Shaping a nanobody against a HAD family phosphatase

The nanobody covers a patch of helices and loops on a HAD family phosphatase from Aggregatilinea, where prolines and other nonpolar residues lie among charged ones. Every structure and outcome here comes from computation, not from measurement.

Target sequence: MIKALILDFGGVIVRTEDYSPRLAWDRRLNLPPGSAERAVHGSEAWIQAQLGRLDDAAYWDAVAGALGLPPEQIPDFARDYFSGDRLNTELMDLVRGLRHERGLQTAILSNDRPQLAEKIRALGIEPLFDEIVISASLGVMKPNPRAYESVLAALHVAPEESVFVDDAPANIDGARVVGMHAIHFRENAGVRLGLESLLAEQGA

Starting nanobody: EVQLVESGGGLVQAGGSLRLSCVASGIPLNLFQQAWYRQPPGNERDWVATINVDITLYADSVKGRFTVSRDNAKNTLYLQMNSLEPEDTATYYCWDQFYKIWGQGTLVTVSS

This is the structural model for those sequences.
């Protein structure tokens, strides 16, 4: 019996739909296209931050150092960098319905910095989730089995009682290794149909 | 530009071994997560193994026979394949999660 829905944050709950602010900063800093994105999400600082080994101040200092960004410009850079992100409101409506109509527990499992918790609260979606598990707080990240096991333990559910949704194929593969049902996210319709199929099998 | 190039494929008898290489340019592999996938003839692409700074992870069908590793000095991802079976016949691809790019693939044929 499916009792829980566990979602990735980046690329699922929040998607970057406009990359132009990132490219604008590349040009402003006289850097090749993609430099901002590499410094923020393609760097050793990002890896260490996702594992809880750098705090936010040290993380942004490393980003700024990589880009030649004056420290006083960090707040403007960070705001612009994430300004193209959009909340997946249709998916949040689906989560709300599943909680109310099916009594499912819900959680986030994300490879991210500790600051993600603040972003989730600021987006106003925190009440939709029973648990929020961030790799930086665990010291491990997806697809490490311990990441999935931690959220399952927090929800008090068995792996086969849960459905994991993520846009990264390797994270989906990791979930299946620990025995979870998994949906590789491409669009909201796939999540709805995949969940409906799994729930119907239970009622048959 | 960012590229992944696989090599080391070929024809091998069942029970044999091969080592696949994936040479990266334009990215440092040790900062990211990579995976090996394979596409058997006429089938969908299947996950084989994943490596990052934290762990290695394997599909059940290859666990104990295949080993994924990286050589940071050569910026190269490896897949050591031992005790090969005809069912391992496929085009093998490396994948980088951050750039979401595939290599061109290298064909492995395991003859019975």
């Amino acid at each position: 019996m499916i009792k829980a829905l566990i979602l990735d944050f980046g690329g699922v709950i929040v998607r970057t739909e406009d990359y132009s602010p990132r490219l604008a900063w590349d040009r402003r800093l006289n850097l090749p296209p993609g430099s901002a994105e590499r410094a923020v999400h393609g760097s050793e600082a990002w890896i260490q931050a996702q594992l809880g080994r750098l705090d936010d101040a040290a993380y942004w200092d490393a980003v700024a150092g990589a880009l030649g960004l004056p420290p006083e410009q960090i707040p403007d850079f960070a705001r612009d960098y994430f300004s193209g992100d959009r909340l997946n409101t249709e998916l949040m409506d689906l989560v709300r319905g599943l909680r109310h109509e099916r009594g499912l527990q819900t959680a986030i499992l994300s490879n991210d910095r500790p600051q993600l918790a603040e972003k989730i609260r600021a987006l106003g979606i925190e009440p939709l989730f029973d648990e929020i598990v961030i790799s930086a707080s665990l010291g491990v990240m997806k697809p490490n089995p311990r990441a999935y096991e931690s959220v399952l333990a927090a929800l008090h559910v068995a792996p086969e009682e849960s459905v994991f949704v993520d846009d990264a194929p390797a994270n989906i593969d990791g979930a299946r290794v620990v025995g979870m049902h998994a949906i590789h996210f491409r669009e909201n319709a796939g999540v709805r149909l995949g969940l409906e199929s799994l729930l119907a099998e239970q009622g048959a | 530009e960012v590229q992944l190039v696989e090599s080391g494929g070929g024809l091998v008898q069942a029970g044999g071994s091969l080592r696949l290489s994936c040479v990266a340019s334009g990215i440092p592999l040790n900062l990211f997560q990579q995976a090996w996938y394979r596409q058997p003839p006429g089938n969908e692409r299947d996950w084989v193994a994943t490596i990052n700074v934290d762990i290695t992870l394997y599909a059940d069908s290859v666990k104990g026979r295949f080993t994924v590793s990286r050589d940071n000095a050569k910026n190269t991802l490896y897949l050591q394949m031992n005790s090969l079976e005809p069912e391992d016949t496929a085009t093998y691809y490396c994948w980088d999660q951050f750039y979401k790019i595939w290599g061109q693939g290298t064909l492995v044929t395991v003859s019975s």

Numbering is sequential along each chain, rather than by an antibody scheme. Each step makes substitutions in the current lead, the best nanobody so far, mostly in its binding loops, CDR1 to CDR3.

Step 1. In CDR2, I55 rests against the target's P143 and N144. What does I55→Y do?

Prediction: Predicted affinity is far lower, and the starting design stays. The variant cannot be placed reliably on the target, so poor room for the larger ring is only a guess.

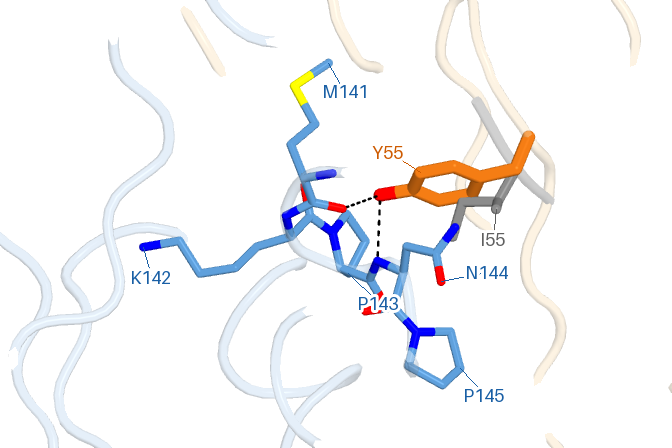
I55→Y near target P143, N144 and P145, with the old side chain gray, the new one orange and target residues blue. Only one of the repeated predictions is pictured each time, with dashes for its possible hydrogen bonds; only those that persist from model to model count as bonds in the text.

Step 2. F32 in CDR1 lies against target G42. How does the smaller, polar F32→N fare?

Prediction: Binding is expected to stay about the same, and the substitution is not kept. N32 only grazes G42, suggesting that the ring contributes little.

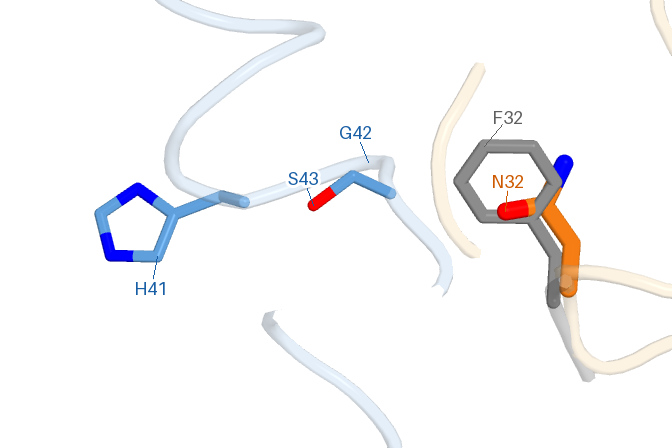
F32→N beside target H41, G42 and S43.

Step 3. F32 still meets target G42, while T50 in CDR2 hardly reaches target P143 and A170. What follows from F32→E with T50→I?

Prediction: The pair is predicted to boost binding greatly and gives the new lead. E32 brushes target H41, W46 and I47, while I50 packs against P143 and A170. Framework Y37 gains a hydrogen bond to the target's A170 backbone. Isoleucine plausibly suits this nonpolar spot better than threonine, though neither substitution is tested alone.

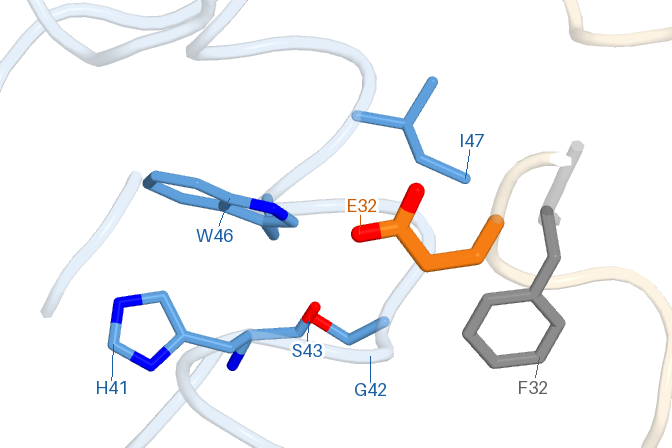
F32→E near target H41, G42, W46 and I47.

Step 4. I50 now sits on target P143 and A170, and Y99 in CDR3 leans on target R38. What happens with I50→T and Y99→G?

Prediction: They are predicted to destabilize the complex severely, so the lead holds. T50 keeps only A170, G99 has no lasting contact, and the Y37 bond to target A170 disappears. Lost packing at either position could be responsible.

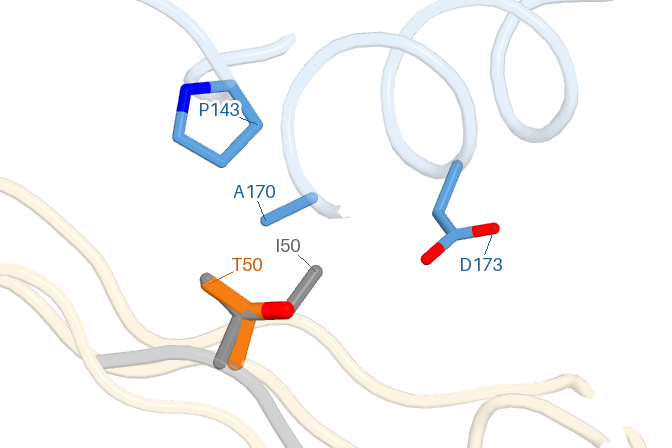
I50→T beside target P143, A170 and D173.

Step 5. E32 skims target H41, W46 and I47. In CDR2, N52 contacts target M141 and hydrogen-bonds to the K142 backbone. What about E32→T with N52→W?

Prediction: This is expected to hurt badly and is dropped. T32 makes no steady contact. W52 spreads over target I47, M141 and P143 without the backbone bond, and Y37 loses its bond to target A170. Added bulk apparently cannot replace those polar contacts.

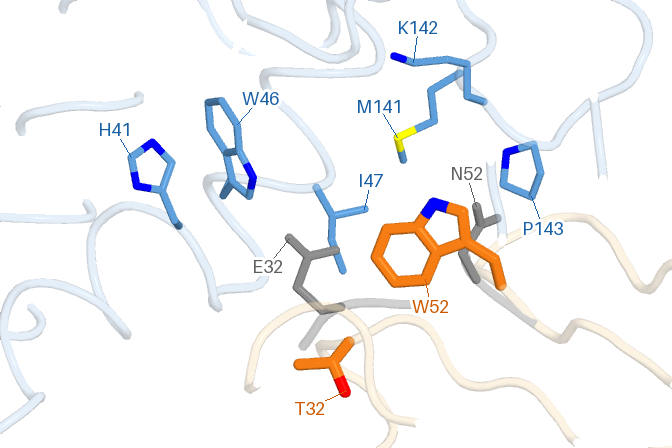
N52→W and E32→T near target H41, I47, M141, K142 and P143.

Step 6. I55 still touches target P143 and N144. How does I55→Y play out in the current lead?

Prediction: It is predicted to diminish binding, and I55 stays. Y55 lies on target N144 and P145, and both it and binder L57 lose P143. With tyrosine disfavored in two backgrounds, the compact isoleucine seems the better fit for this loop.

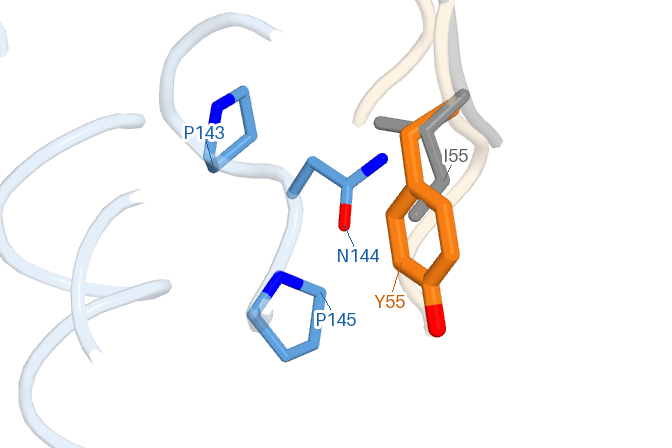
I55→Y against target P143, N144 and P145.

Step 7. L31 in CDR1 contacts target G42 and S43, while N52 holds target M141 and the K142 backbone. What comes of L31→I and N52→R?

Prediction: Predicted affinity is much lower, leaving the lead unchanged. I31 meets target S43, E44 and I47, and R52 bonds to the backbone at M141 and K142. However, binder V53 loses target I47, and Y37 loses its bond to target A170. The local gains may come at the cost of the wider fit.

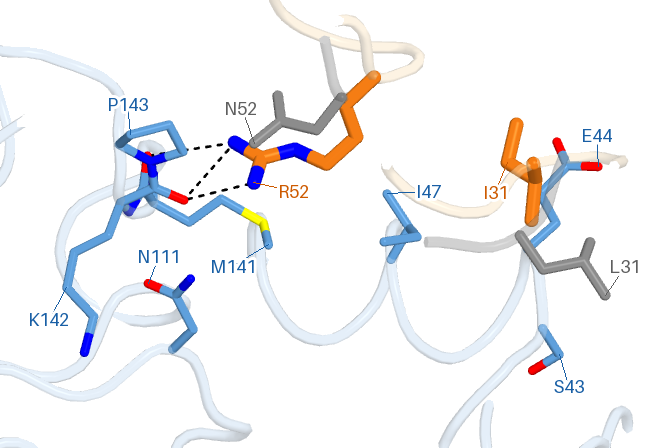
N52→R and L31→I near target S43, E44, I47, M141 and K142.

Step 8. Next to N52, with its hold on target M141 and K142, V53 rests on target I47 and L51. How do N52→D and V53→A affect things?

Prediction: The pair is predicted to diminish binding sharply and is discarded. D52 makes only glancing contacts, and A53 keeps I47 but not L51. Unlike asparagine, aspartate cannot donate a side-chain hydrogen bond, which may explain the lost link to K142.

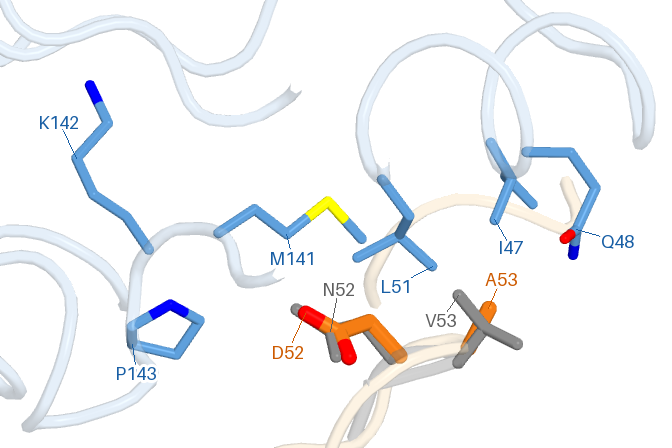
N52→D and V53→A near target I47, L51, M141 and K142.

Step 9. Q33 in CDR1 hydrogen-bonds to target N171, and I50 covers target P143 and A170. What is the effect of Q33→M with I50→T?

Prediction: Together they are expected to hurt, and the lead stands. M33 reaches P143 and A170 but gives up the N171 bond, while T50 keeps only A170. Binder Y37 again loses its backbone bond, echoing step 4 and casting suspicion on the shared threonine.

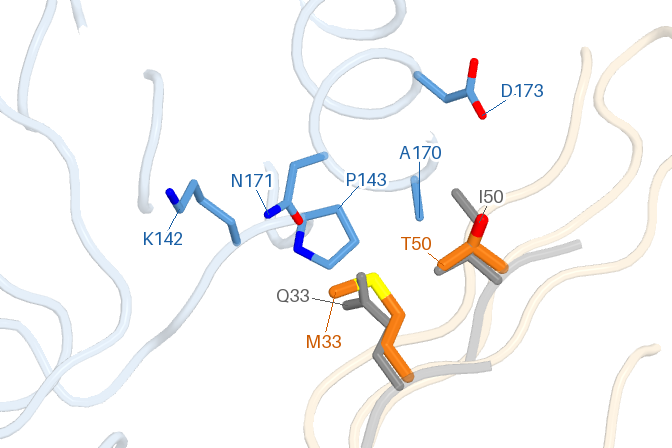
Q33→M and I50→T around target P143, A170 and N171.

Step 10. D54 in CDR2 nestles among target L51, V140, M141 and N144, hydrogen-bonding to N144 and the M141 backbone. I50 contacts target P143 and A170. What do I50→V and D54→R bring?

Prediction: They are predicted to destabilize the complex greatly, and neither is kept. No dependable binding arrangement emerges. A long, positive arginine probably cannot reproduce the bonds of aspartate, and the shorter valine may also cost packing.

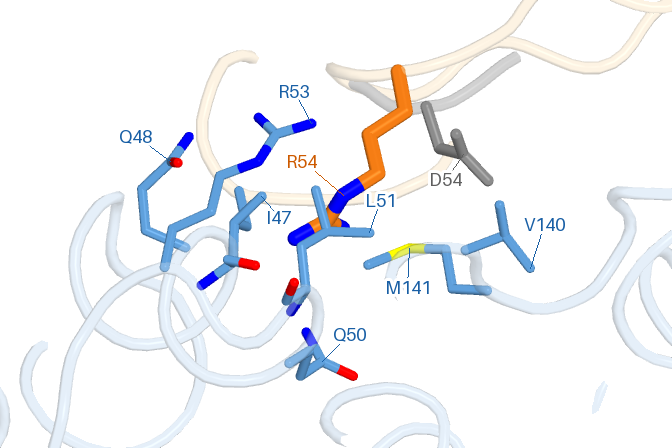
D54→R, with the variant laid onto the earlier design's pose, near target L51, V140 and M141.

Step 11. F98 in CDR3 lies across target E37, R38, H41 and G42. Does F98→N make a difference?

Prediction: Predicted affinity is far lower, so F98 remains. N98 only brushes H41 and G42, and binder N52 loses its packing against target M141. The broad ring likely covers this helix in a way a small amide cannot.

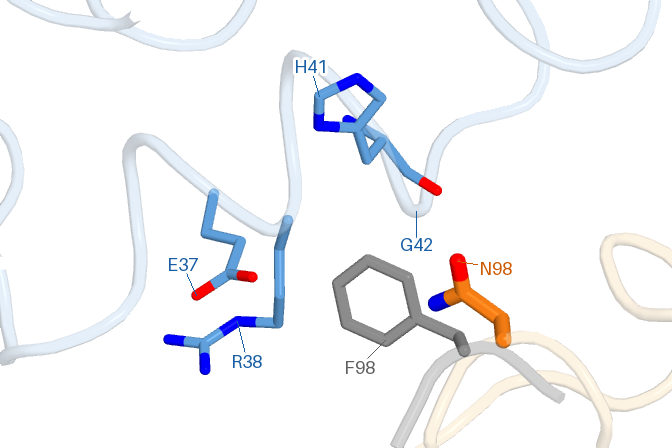
F98→N beside target E37, R38, H41 and G42.

Step 12. N30 in CDR1 makes only faint contact with target I47. What does N30→S do?

Prediction: It is expected to help and joins the lead. S30 has no consistent target contact, binder L31 shifts from target G42 to E44, and Y99 stops packing against target R38. These contacts do not readily explain the gain.

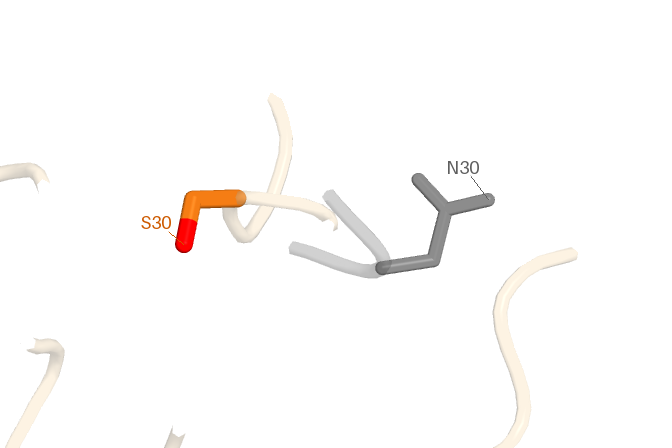
N30→S, with the old binder laid onto the new pose and no target residue close enough to draw.

Step 13. In the current lead, I27 of CDR1 grazes target R38, and Q33 now only skims target K142, P143, A170 and N171. How do I27→R and Q33→M fare?

Prediction: The pair is predicted to stabilize the complex, and both carry forward. R27 hydrogen-bonds to the backbone of target P33, M33 settles on target P143 and A170, and E32 gains a bond to target Q50. Methionine may complement I50, which the step 9 variant lacks, but its share cannot be separated from that of R27.

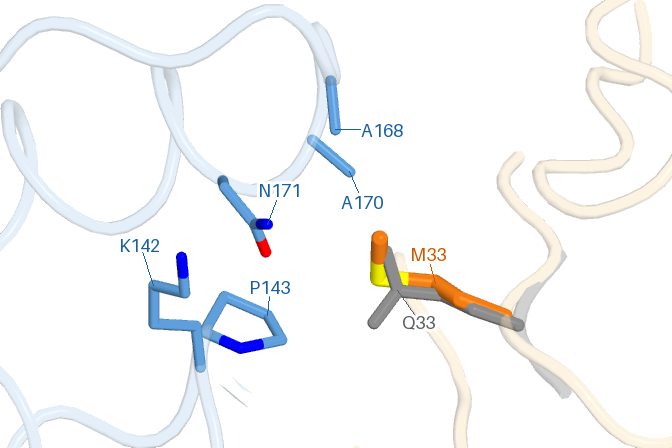
Q33→M near target K142, P143, A170 and N171.

Step 14. E32 now bonds to target W46 and Q50 and touches I47, while M33 covers target P143 and A170. What follows from E32→V with M33→W?

Prediction: These are predicted to diminish binding steeply, and the lead holds. V32 makes only light contacts, W33 keeps A170 but not P143, and binder Y37 and N52 lose contacts too. The rigid tryptophan may fit poorly where flexible methionine can adapt.

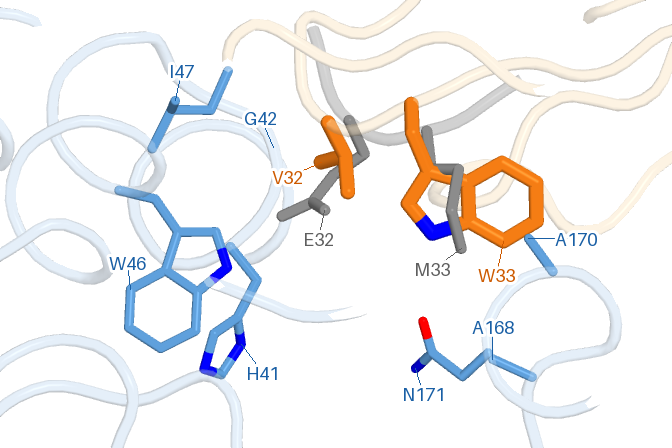
M33→W and E32→V near target H41, W46, I47 and A170.

Step 15. E32 retains its bonds to target W46 and Q50, and I55 its contact with target P143 and N144. What about E32→M and I55→W?

Prediction: Predicted affinity is lower, so neither is adopted. M32 lies against target G42 and W46, W55 moves to N144 and P145, and binder D54 loses its bond to target M141. The resemblance to Y55 suggests that a large ring at 55 is again unwelcome.

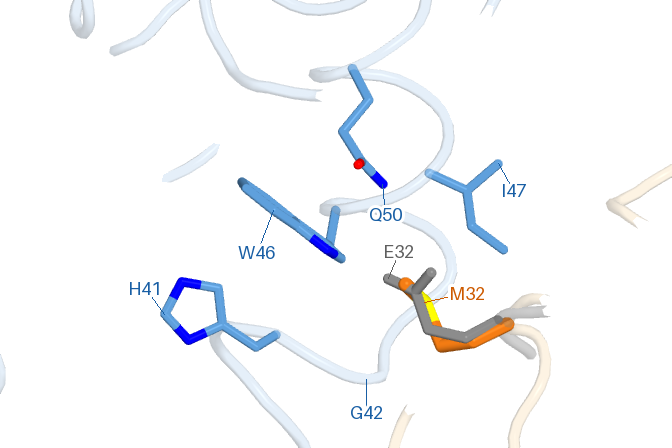
E32→M near target G42, W46, I47 and Q50.

Step 16. Given E32's bonds to target W46 and Q50 and its contact with I47, what does E32→V do alone?

Prediction: Predicted affinity is essentially unchanged, and the lead keeps E32. V32 rests on target G42 with neither bond, so those bonds appear dispensable. This points to W33 as the main problem in step 14.

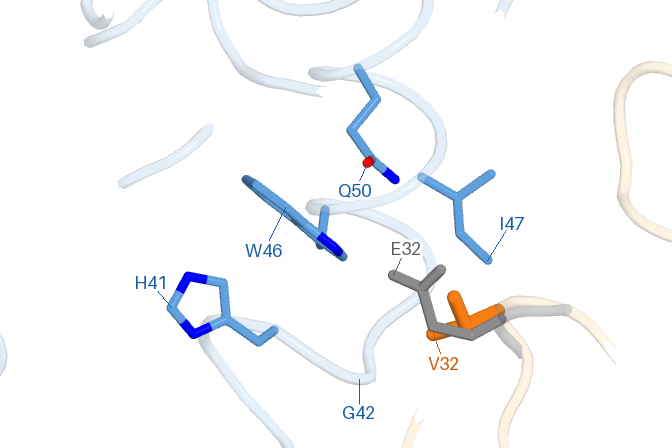
E32→V beside target G42, W46, I47 and Q50.

Step 17. I50 sits against target P143 and A170, and W95 in CDR3 against target P169. What happens with I50→M and W95→S?

Prediction: They are expected to hurt greatly and are set aside. The variant's placement is too uncertain to read contacts from. Removing a ring from proline, a common favorable pairing, may matter, as may the changed shape at 50.

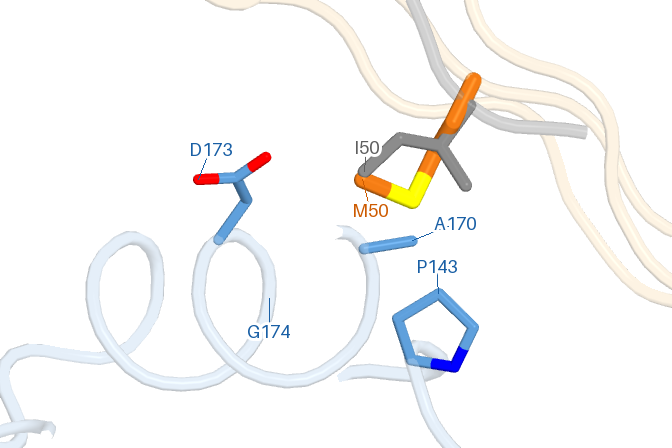
I50→M near target P143, A170 and D173.

Step 18. L31 touches target S43, E44 and I47. D54 contacts target L51 and V140 and bonds to N144 and the M141 backbone. What comes of L31→I with D54→I?

Prediction: The pair is predicted to destabilize the complex severely and is not kept. No trustworthy pose results. Isoleucine cannot make aspartate's side-chain hydrogen bonds, a plausible cause, though I31 also appears in the disfavored step 7 variant.

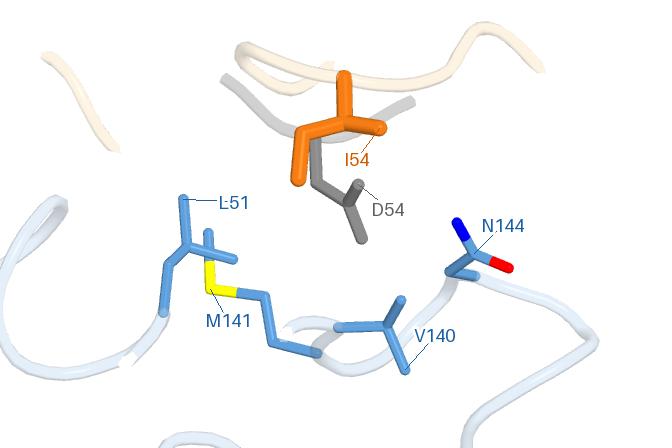
D54→I among target L51, V140, M141 and N144.

The best design overall comes from step 13. It carries I27→R, N30→S, F32→E, Q33→M and T50→I, has a confidently modelled interface, and is predicted to bind far better than the start.

Final nanobody: EVQLVESGGGLVQAGGSLRLSCVASGRPLSLEMQAWYRQPPGNERDWVAIINVDITLYADSVKGRFTVSRDNAKNTLYLQMNSLEPEDTATYYCWDQFYKIWGQGTLVTVSS

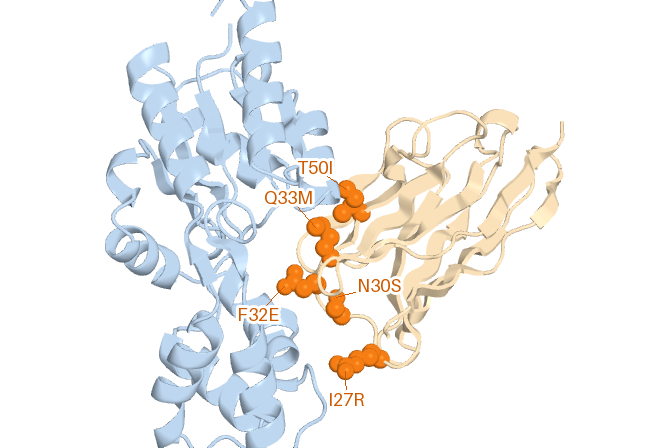
The final complex, with the target pale blue, the binder pale orange and side chains that differ from the start as orange spheres.

The predictions favor a binder that covers the target's P143 and A170 with medium-sized nonpolar side chains, isoleucine at 50 and methionine at 33, and lays the aromatic F98 across target E37, R38, H41 and G42. They also favor keeping the short, polar N52 and D54, which bond to the target loop from M141 to N144, along with a compact I55 and with W95 on target P169. The bond from framework Y37 to target A170 is often missing in poorer variants. R27 and S30 accompany predicted gains, while position 32 tolerates quite different side chains.

The predictions argue against large rings at binder positions 33 and 55, a small polar residue at 98, a return to threonine at 50, and replacing N52 or D54. That advice is firmest for 55 and 98, where single substitutions isolate the effect, and elsewhere rests on paired changes.